Q: The target is a DUF2769 domain-containing protein, with this sequence: MGKVDYTLENMLKCTCGKCPVQSYNACFKERTGKIQKMEAKGVDTVSLLEPEEFPWLYCATCKATCSNFSFEEECVCKDCDVWKENDLKENNPTKYYCRDGKAR

The starting minibinder is: HRSLEEVYEEMLRLYERHAREKKEYSPLNFMVYILHPMVVREYKRLKAAGDRKGARKILSLHIRRIRDALQ

A model of the two together, with the target as the first chain:
């Protein structure tokens, strides 16, 4: 059982979308675009897709499957309400969940 | 005297207009825009289930994300 619950509330609070580690990555943009197109057609992606298929909230799910993320960039977890509310500052790992997998 | 739903729809219109006028690409703008259909669906589900507090919470969270994105 992970430390962070996978919920729409936490998706709304998640800052991974603006994180320079992934936000300009072509794979991230493609997956985000695919989800947008499904939602525009009325598909309930939260019910249809597994949590691991969304390119955000990695602290609740698992490491990213997109390649070529810029892990030399500064992770923005310290500015994320999900990170703060779940006390992840003291967790292992403490950041870069897209690289290292969910918070345990 | 506007309802929370009316505030939400107005904020989305302002966001869409702002994004078009600036012609600015932003990963955060993708996140905010994509979440809109998810939020509306969940809001309607929570209202139908009689969970008024949950329904207001989900709209308020997204309104805050939109407001922050407009900053």
């Amino acid at each position: 059982m992970g430390k962070v619950d996978y919920t729409l509330e936490n998706m709304l609070k998640c800052t991974c979308g603006k994180c320079p580690v992934q936000s300009y990555n072509a794979c991230f943009k493609e997956r985000t675009g695919k989800i947008q197109k499904m939602e525009a057609k009325g598909v309930d992606t939260v019910s249809l897709l597994e949590p691991e298929e969304f390119p955000w909230l990695y602290c609740a799910t698992c490491k990213a499957t997109c390649s070529n993320f810029s892990f030399e960039e500064e992770c923005v977890c310290k500015d994320c309400d999900v990170w703060k509310e779940n006390d992840l500052k003291e967790n292992n790992p403490t950041k870069y969940y897209c690289r290292d997998g969910k918070a345990r | 005297h506007r309802s929370l739903e009316e505030v939400y729809e107005e904020m989305l219109r302002l966001y869409e207009r702002h994004a078009r006028e600036k012609k600015e690409y932003s990963p955060l703008n993708f996140m905010v825009y994509i979440l809109h259909p998810m939020v509306v669906r969940e809001y309607k589900r929570l209202k139908a289930a009689g969970d008024r507090k949950g329904a207001r919470k989900i709209l308020s969270l997204h309104i805050r994300r939109i407001r922050d994105a407009l900053q």

All structures and changes in binding described here are computed, not measured.

The first candidate makes M31R and K57R in the binder. What happens?

A: Binder Met31 rests against target Gly17 and Trp56, and binder Lys57 forms a salt bridge with target Glu9. The pair is predicted to weaken binding greatly, and no reliable pose emerges. Burying a charge beside the tryptophan may be the trouble.

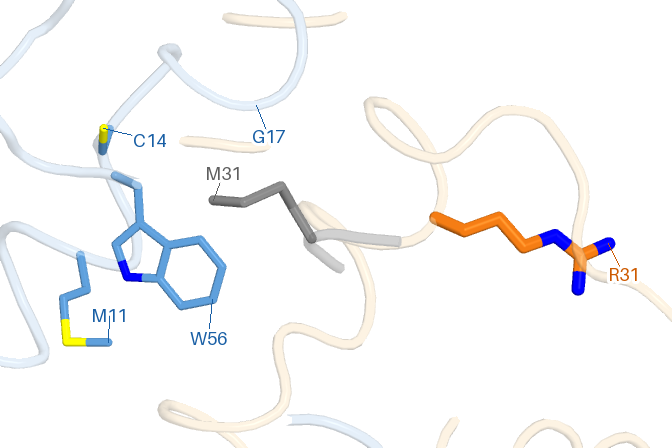
M31R near target Met11, Cys14, Gly17 and Trp56, with the old side chain gray, the new one orange and target residues blue. Dashes in these pictures mark polar contacts in a single prediction; the text goes by what most predictions agree on, which may be fewer bonds.

Q: What about M31N with E42Y?

A: Besides the same methionine, this replaces binder Glu42, which touches target Leu8. Predicted binding weakens. The tyrosine still reaches that leucine, but the asparagine has no lasting partner, and new salt bridges elsewhere do not compensate. A short polar side chain probably covers target Trp56 poorly.

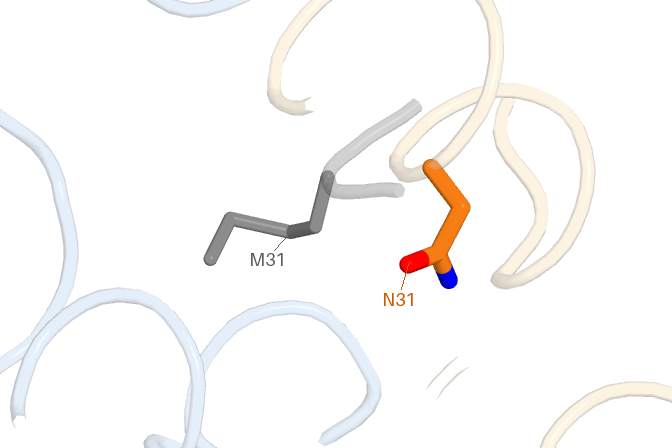
M31N, with no target residue close enough to draw.

Q: And F30A with R41K?

A: Binder Phe30 lies against target Thr32, and binder Arg41 pairs with target Asp44. Binding is predicted to stay about the same, so the starting design remains the current lead. Alanine still touches the threonine, while lysine loses the salt bridge. Neither the ring nor the bridge seems essential here.

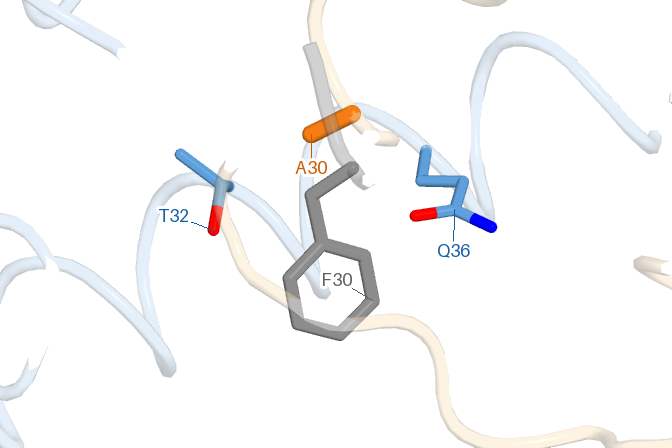
F30A beside target Thr32 and Gln36.

Q: How do L35F and H62R fare?

A: Binder Leu35 and His62 both meet target Leu12, and the former also touches target Met11. These mutations are predicted to weaken binding sharply, leaving no dependable pose. A larger ring or a new charge may fit badly around this hydrophobic spot.

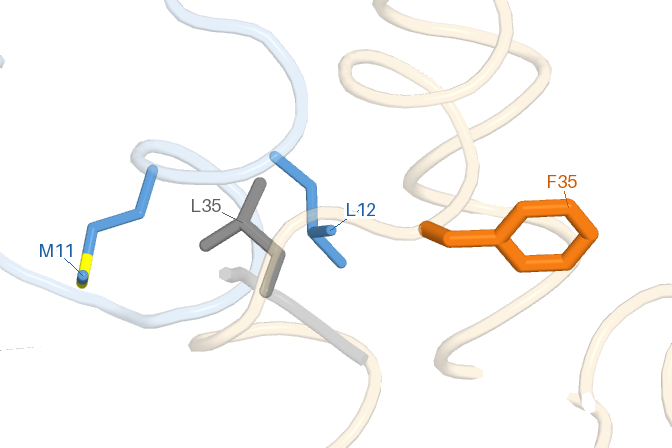
L35F beside target Met11 and Leu12.

Q: What if M31H is paired with M38K?

A: Binder Met31 covers target Gly17 and Trp56, while binder Met38 nestles among target Leu8, Met11 and Val46. Much weaker binding is predicted, and the binder's placement becomes uncertain. Lysine would put a charge among nonpolar groups, though histidine may share the blame.

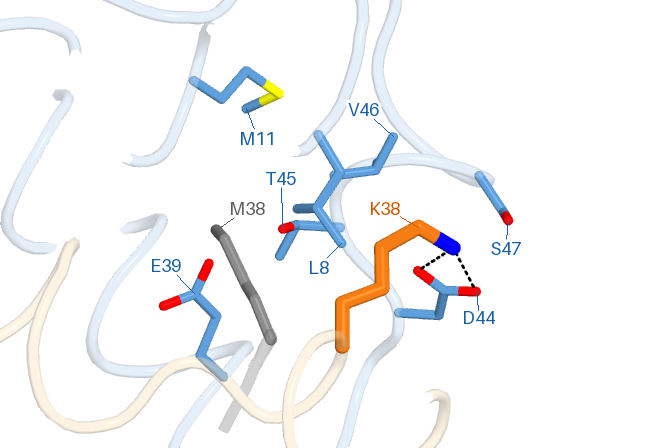
M38K among target residues including Leu8, Met11, Asp44 and Val46.

Q: What do I34W and L61M do?

A: On the binder's second helix, Ile34 contacts target Ile35 and Trp56. On its third, Leu61 spans target Glu9, Leu12 and Lys13. This candidate is predicted to weaken binding severely, with no trustworthy pose. Both replacements are hydrophobic, which suggests that shape matters too.

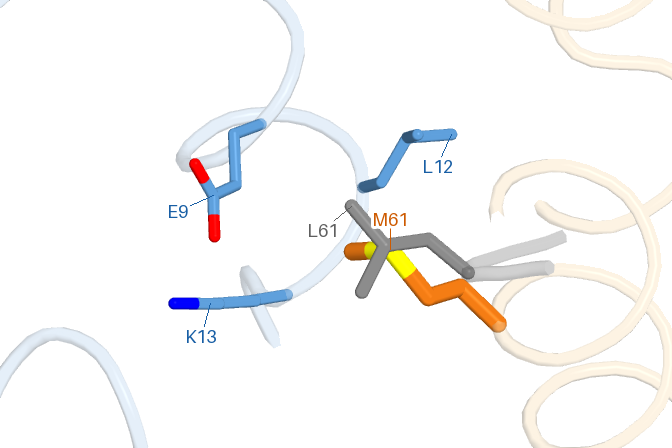
L61M beside target Glu9, Leu12 and Lys13.

Q: And I34V with R41E?

A: These replace the same isoleucine and the arginine paired with target Asp44. The prediction is far weaker binding, without a settled pose. Glutamate could repel the aspartate, a penalty the earlier lysine would avoid, and valine may fill less of the hydrophobic space.

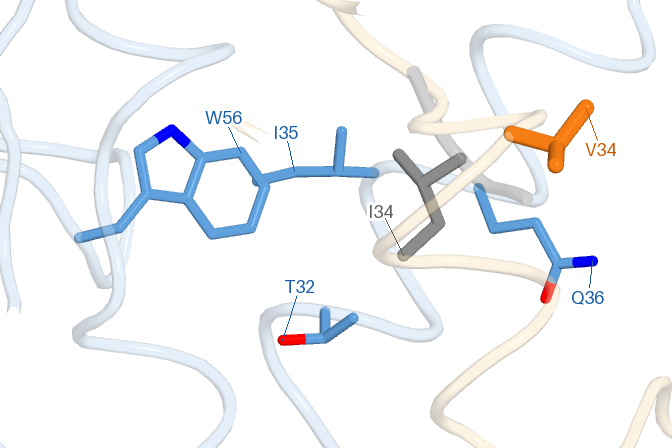
I34V near target Thr32, Ile35, Gln36 and Trp56.

Q: What comes of Y33F and R65V?

A: Binder Tyr33 has no persistent target contact. Binder Arg65 leans on target Leu12 and hydrogen-bonds to the backbone of target Leu12 and Cys14. The pair is predicted to strengthen binding and becomes the current lead.

Valine keeps the leucine contact without the hydrogen bonds, and phenylalanine grazes target Gln36 and Glu39. Binder Phe30 now reaches target Trp56, and binder Arg64 pairs with target Asp81. The gain may reflect this wider adjustment, and neither mutation can be credited alone.

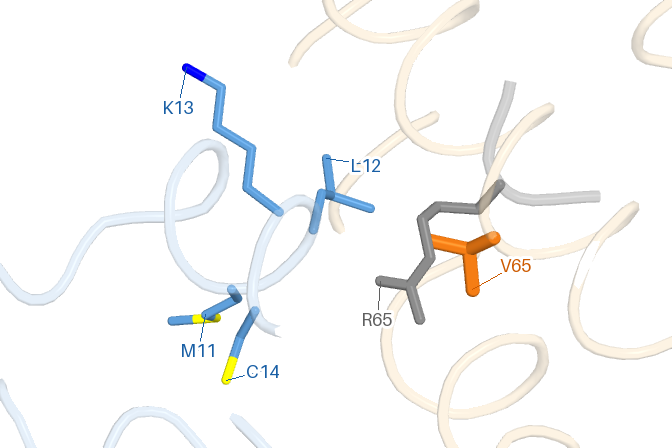
R65V beside target Met11, Leu12, Lys13 and Cys14.

Q: From that lead, what about F30Q and L35H?

A: Binder Phe30 touches target Thr32, Gln36, Pro55 and Trp56, and binder Leu35 touches target Met11, Leu12 and Trp56. Predicted binding is essentially unchanged, so neither mutation is kept. Glutamine hydrogen-bonds to target Thr32 and Gln36, while histidine retains target Leu12. New polar contacts may offset lost packing.

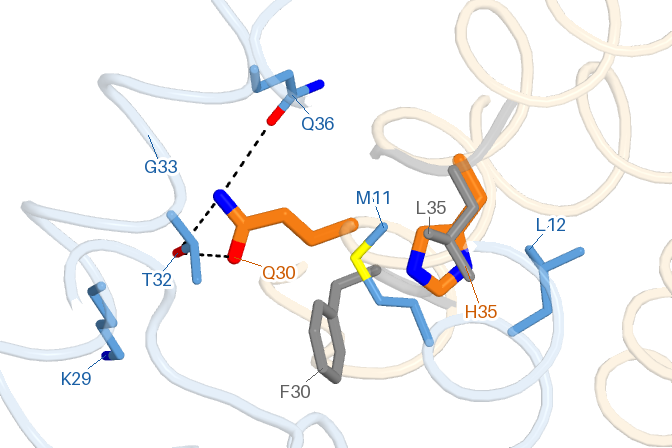
F30Q and L35H with target residues including Met11, Leu12, Thr32 and Gln36.

Q: How about N29Y with E42Y?

A: Binder Asn29 only brushes target Gln36, and binder Glu42 sits against target Leu8. Binding is predicted to weaken greatly, and no pose is secure enough to explain why. Both candidates containing E42Y lose ground, but neither isolates it.

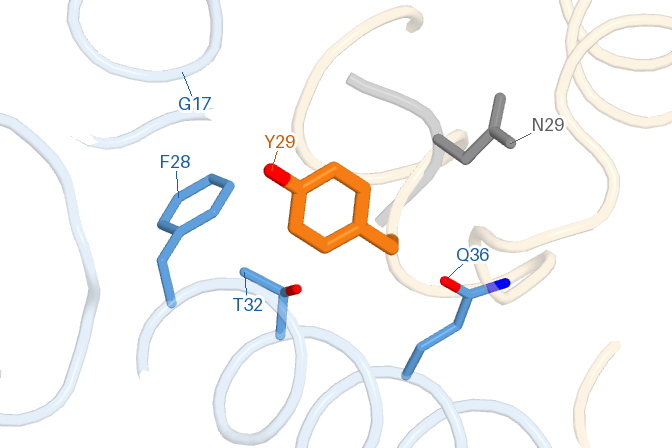
N29Y near target Gly17, Phe28, Thr32 and Gln36.

Q: And F33Y with L61Y?

A: Binder Phe33 skims target Gln36 and Glu39, while binder Leu61 lies across target Glu9, Leu12 and Lys13. A large weakening is predicted. Of those three partners, binder Tyr61 keeps only the leucine, and the restored Tyr33 hardly meets the target. A ring may suit position 61 poorly, although the reversion could contribute.

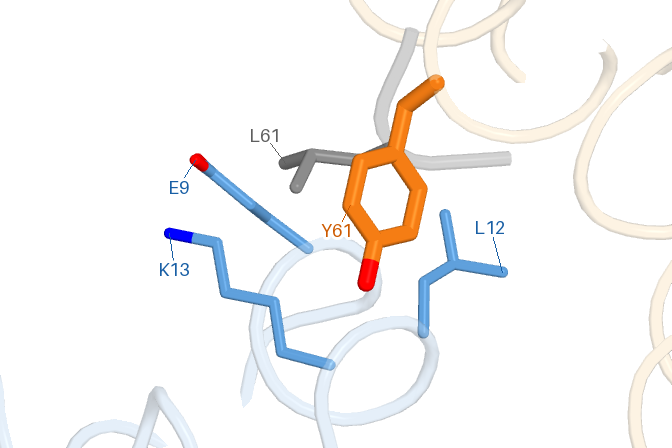
L61Y beside target Glu9, Leu12 and Lys13.

Q: What happens with I58Y and L61V?

A: Binder Ile58 sits on target Leu8 and Leu12, one helical turn from binder Leu61 and its contacts. Together the mutations are predicted to weaken binding heavily, with no convincing pose. Enlarging one side chain and shortening its neighbor probably spoils the fit against this target helix.

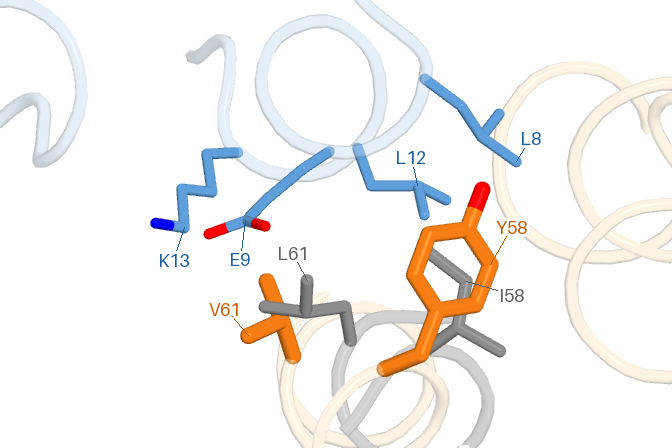
I58Y and L61V near target Leu8, Glu9, Leu12 and Lys13.

Q: What about I34M and M38F?

A: Binder Ile34 now touches target Ile35, Glu39 and Trp56, and binder Met38 touches target Leu8, Met11 and Val46. Predicted binding is much weaker. The new methionine trades target Glu39 for Phe54, while the new phenylalanine misses target Met11. A rigid ring may fit less well, but the contacts do not clearly explain so large a loss.

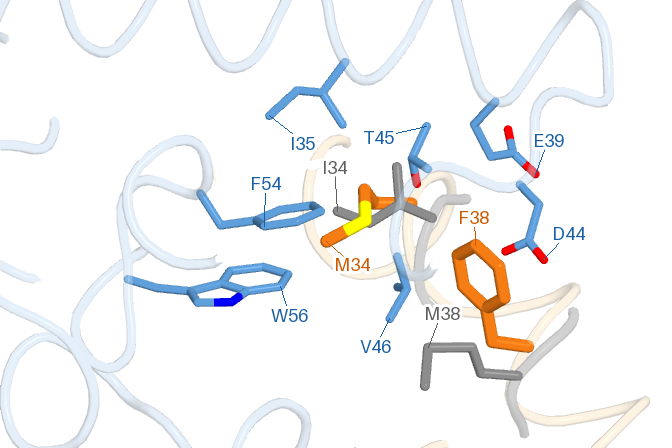
I34M and M38F with target residues including Ile35, Val46, Phe54 and Trp56.

Q: How does E24G with K57R turn out?

A: Binder Glu24 lies in a loop with no stable target contact. Binder Lys57 pairs with target Glu9, close to the like charge of target Lys13. This candidate is predicted to strengthen binding and takes over as the current lead. The contacts stay the same, so they offer no explanation. Glycine might ease the loop's turn, or arginine might make a better salt bridge. Either way, M31R now looks the likelier culprit in the first candidate.

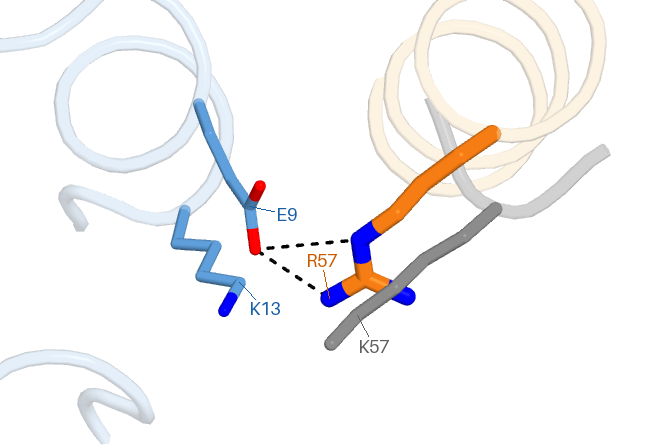
K57R beside target Glu9 and Lys13.

Q: And V7L with L28S?

A: Val7, in the binder's first helix, has no regular target partner, while binder Leu28 rests on target Lys18. Stronger binding is predicted, and both mutations join the current lead. Binder Leu7 stays off the interface, the serine just grazes the lysine, and binder Pro27 gains target Tyr24. The smaller residue may let this end of the helix settle, or the new leucine may improve the binder's own packing.

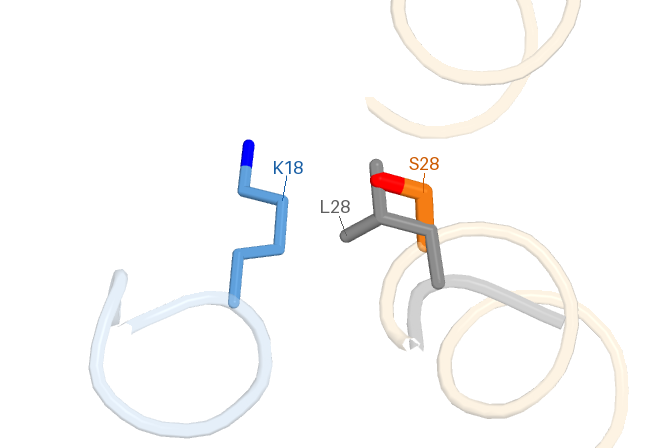
L28S beside target Lys18.

Q: What do P27M and I34V do?

A: Binder Pro27 meets target Lys18, Ser23 and Tyr24, and binder Ile34 now meets target Thr32, Gln36 and Trp56. The pair is predicted to weaken binding. Methionine instead contacts target Gly17, Phe28 and Pro55, and valine contacts target Glu39 and Trp56. Binder Tyr25 loses its hold on target Ser23 and Tyr24, so proline may help position the loop, though valine could also be costly.

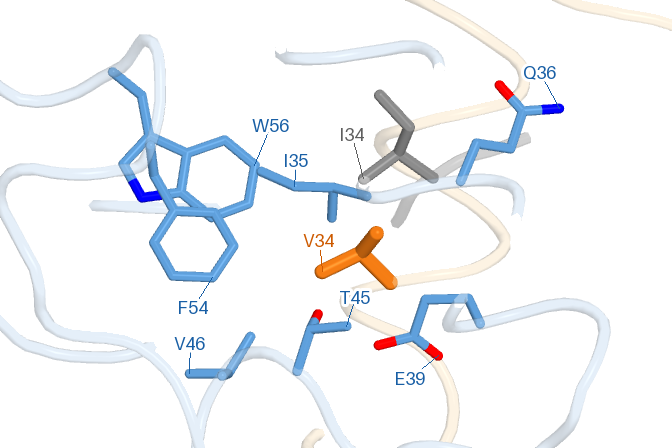
I34V among target residues including Ile35, Gln36, Glu39 and Trp56.

Q: Which design is best overall?

A: The one carrying V7L, E24G, L28S, Y33F, K57R and R65V, which is predicted to bind far more strongly than the start. Its sequence is: HRSLEELYEEMLRLYERHAREKKGYSPSNFMVFILHPMVVREYKRLKAAGDRKGARRILSLHIRVIRDALQ

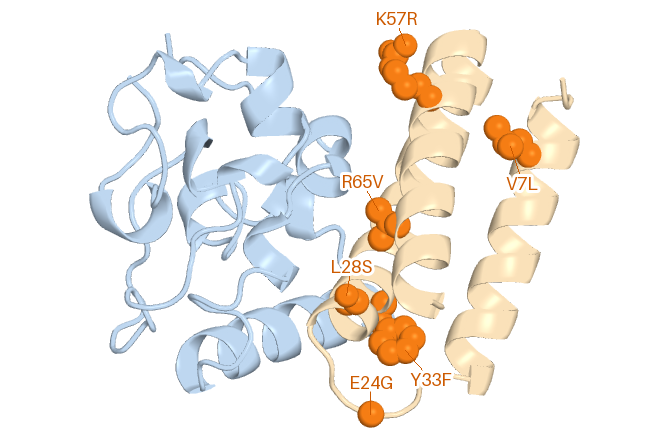
The final complex, with the target pale blue, the binder pale orange and the mutated side chains as orange spheres.

Q: What does this target want from a binder?

A: The predictions favor closely fitted, mostly nonpolar side chains on two helices. Binder Leu35, Val39, Ile58, Leu61, His62 and Val65 surround target Leu12. Binder Met38 reaches target Leu8 and Val46, while binder Met31 and Ile34 cover target Trp56.

Around that core, they favor positive charges facing acidic residues: binder Arg41 with target Glu39 and Asp44, binder Arg57 with target Glu9, and binder Arg64 with target Asp81. Binder Tyr25 and Pro27 hold the target loop at Ser23 and Tyr24. Binder position 30 appears tolerant of alanine or glutamine, and position 35 of histidine.

Because the mutations come in pairs, individual warnings are tentative. Still, the predictions argue against polar or charged residues at binder positions 31 and 38, a negative charge at 41, and bulky aromatic rings at 34, 35, 38, 58 and 61.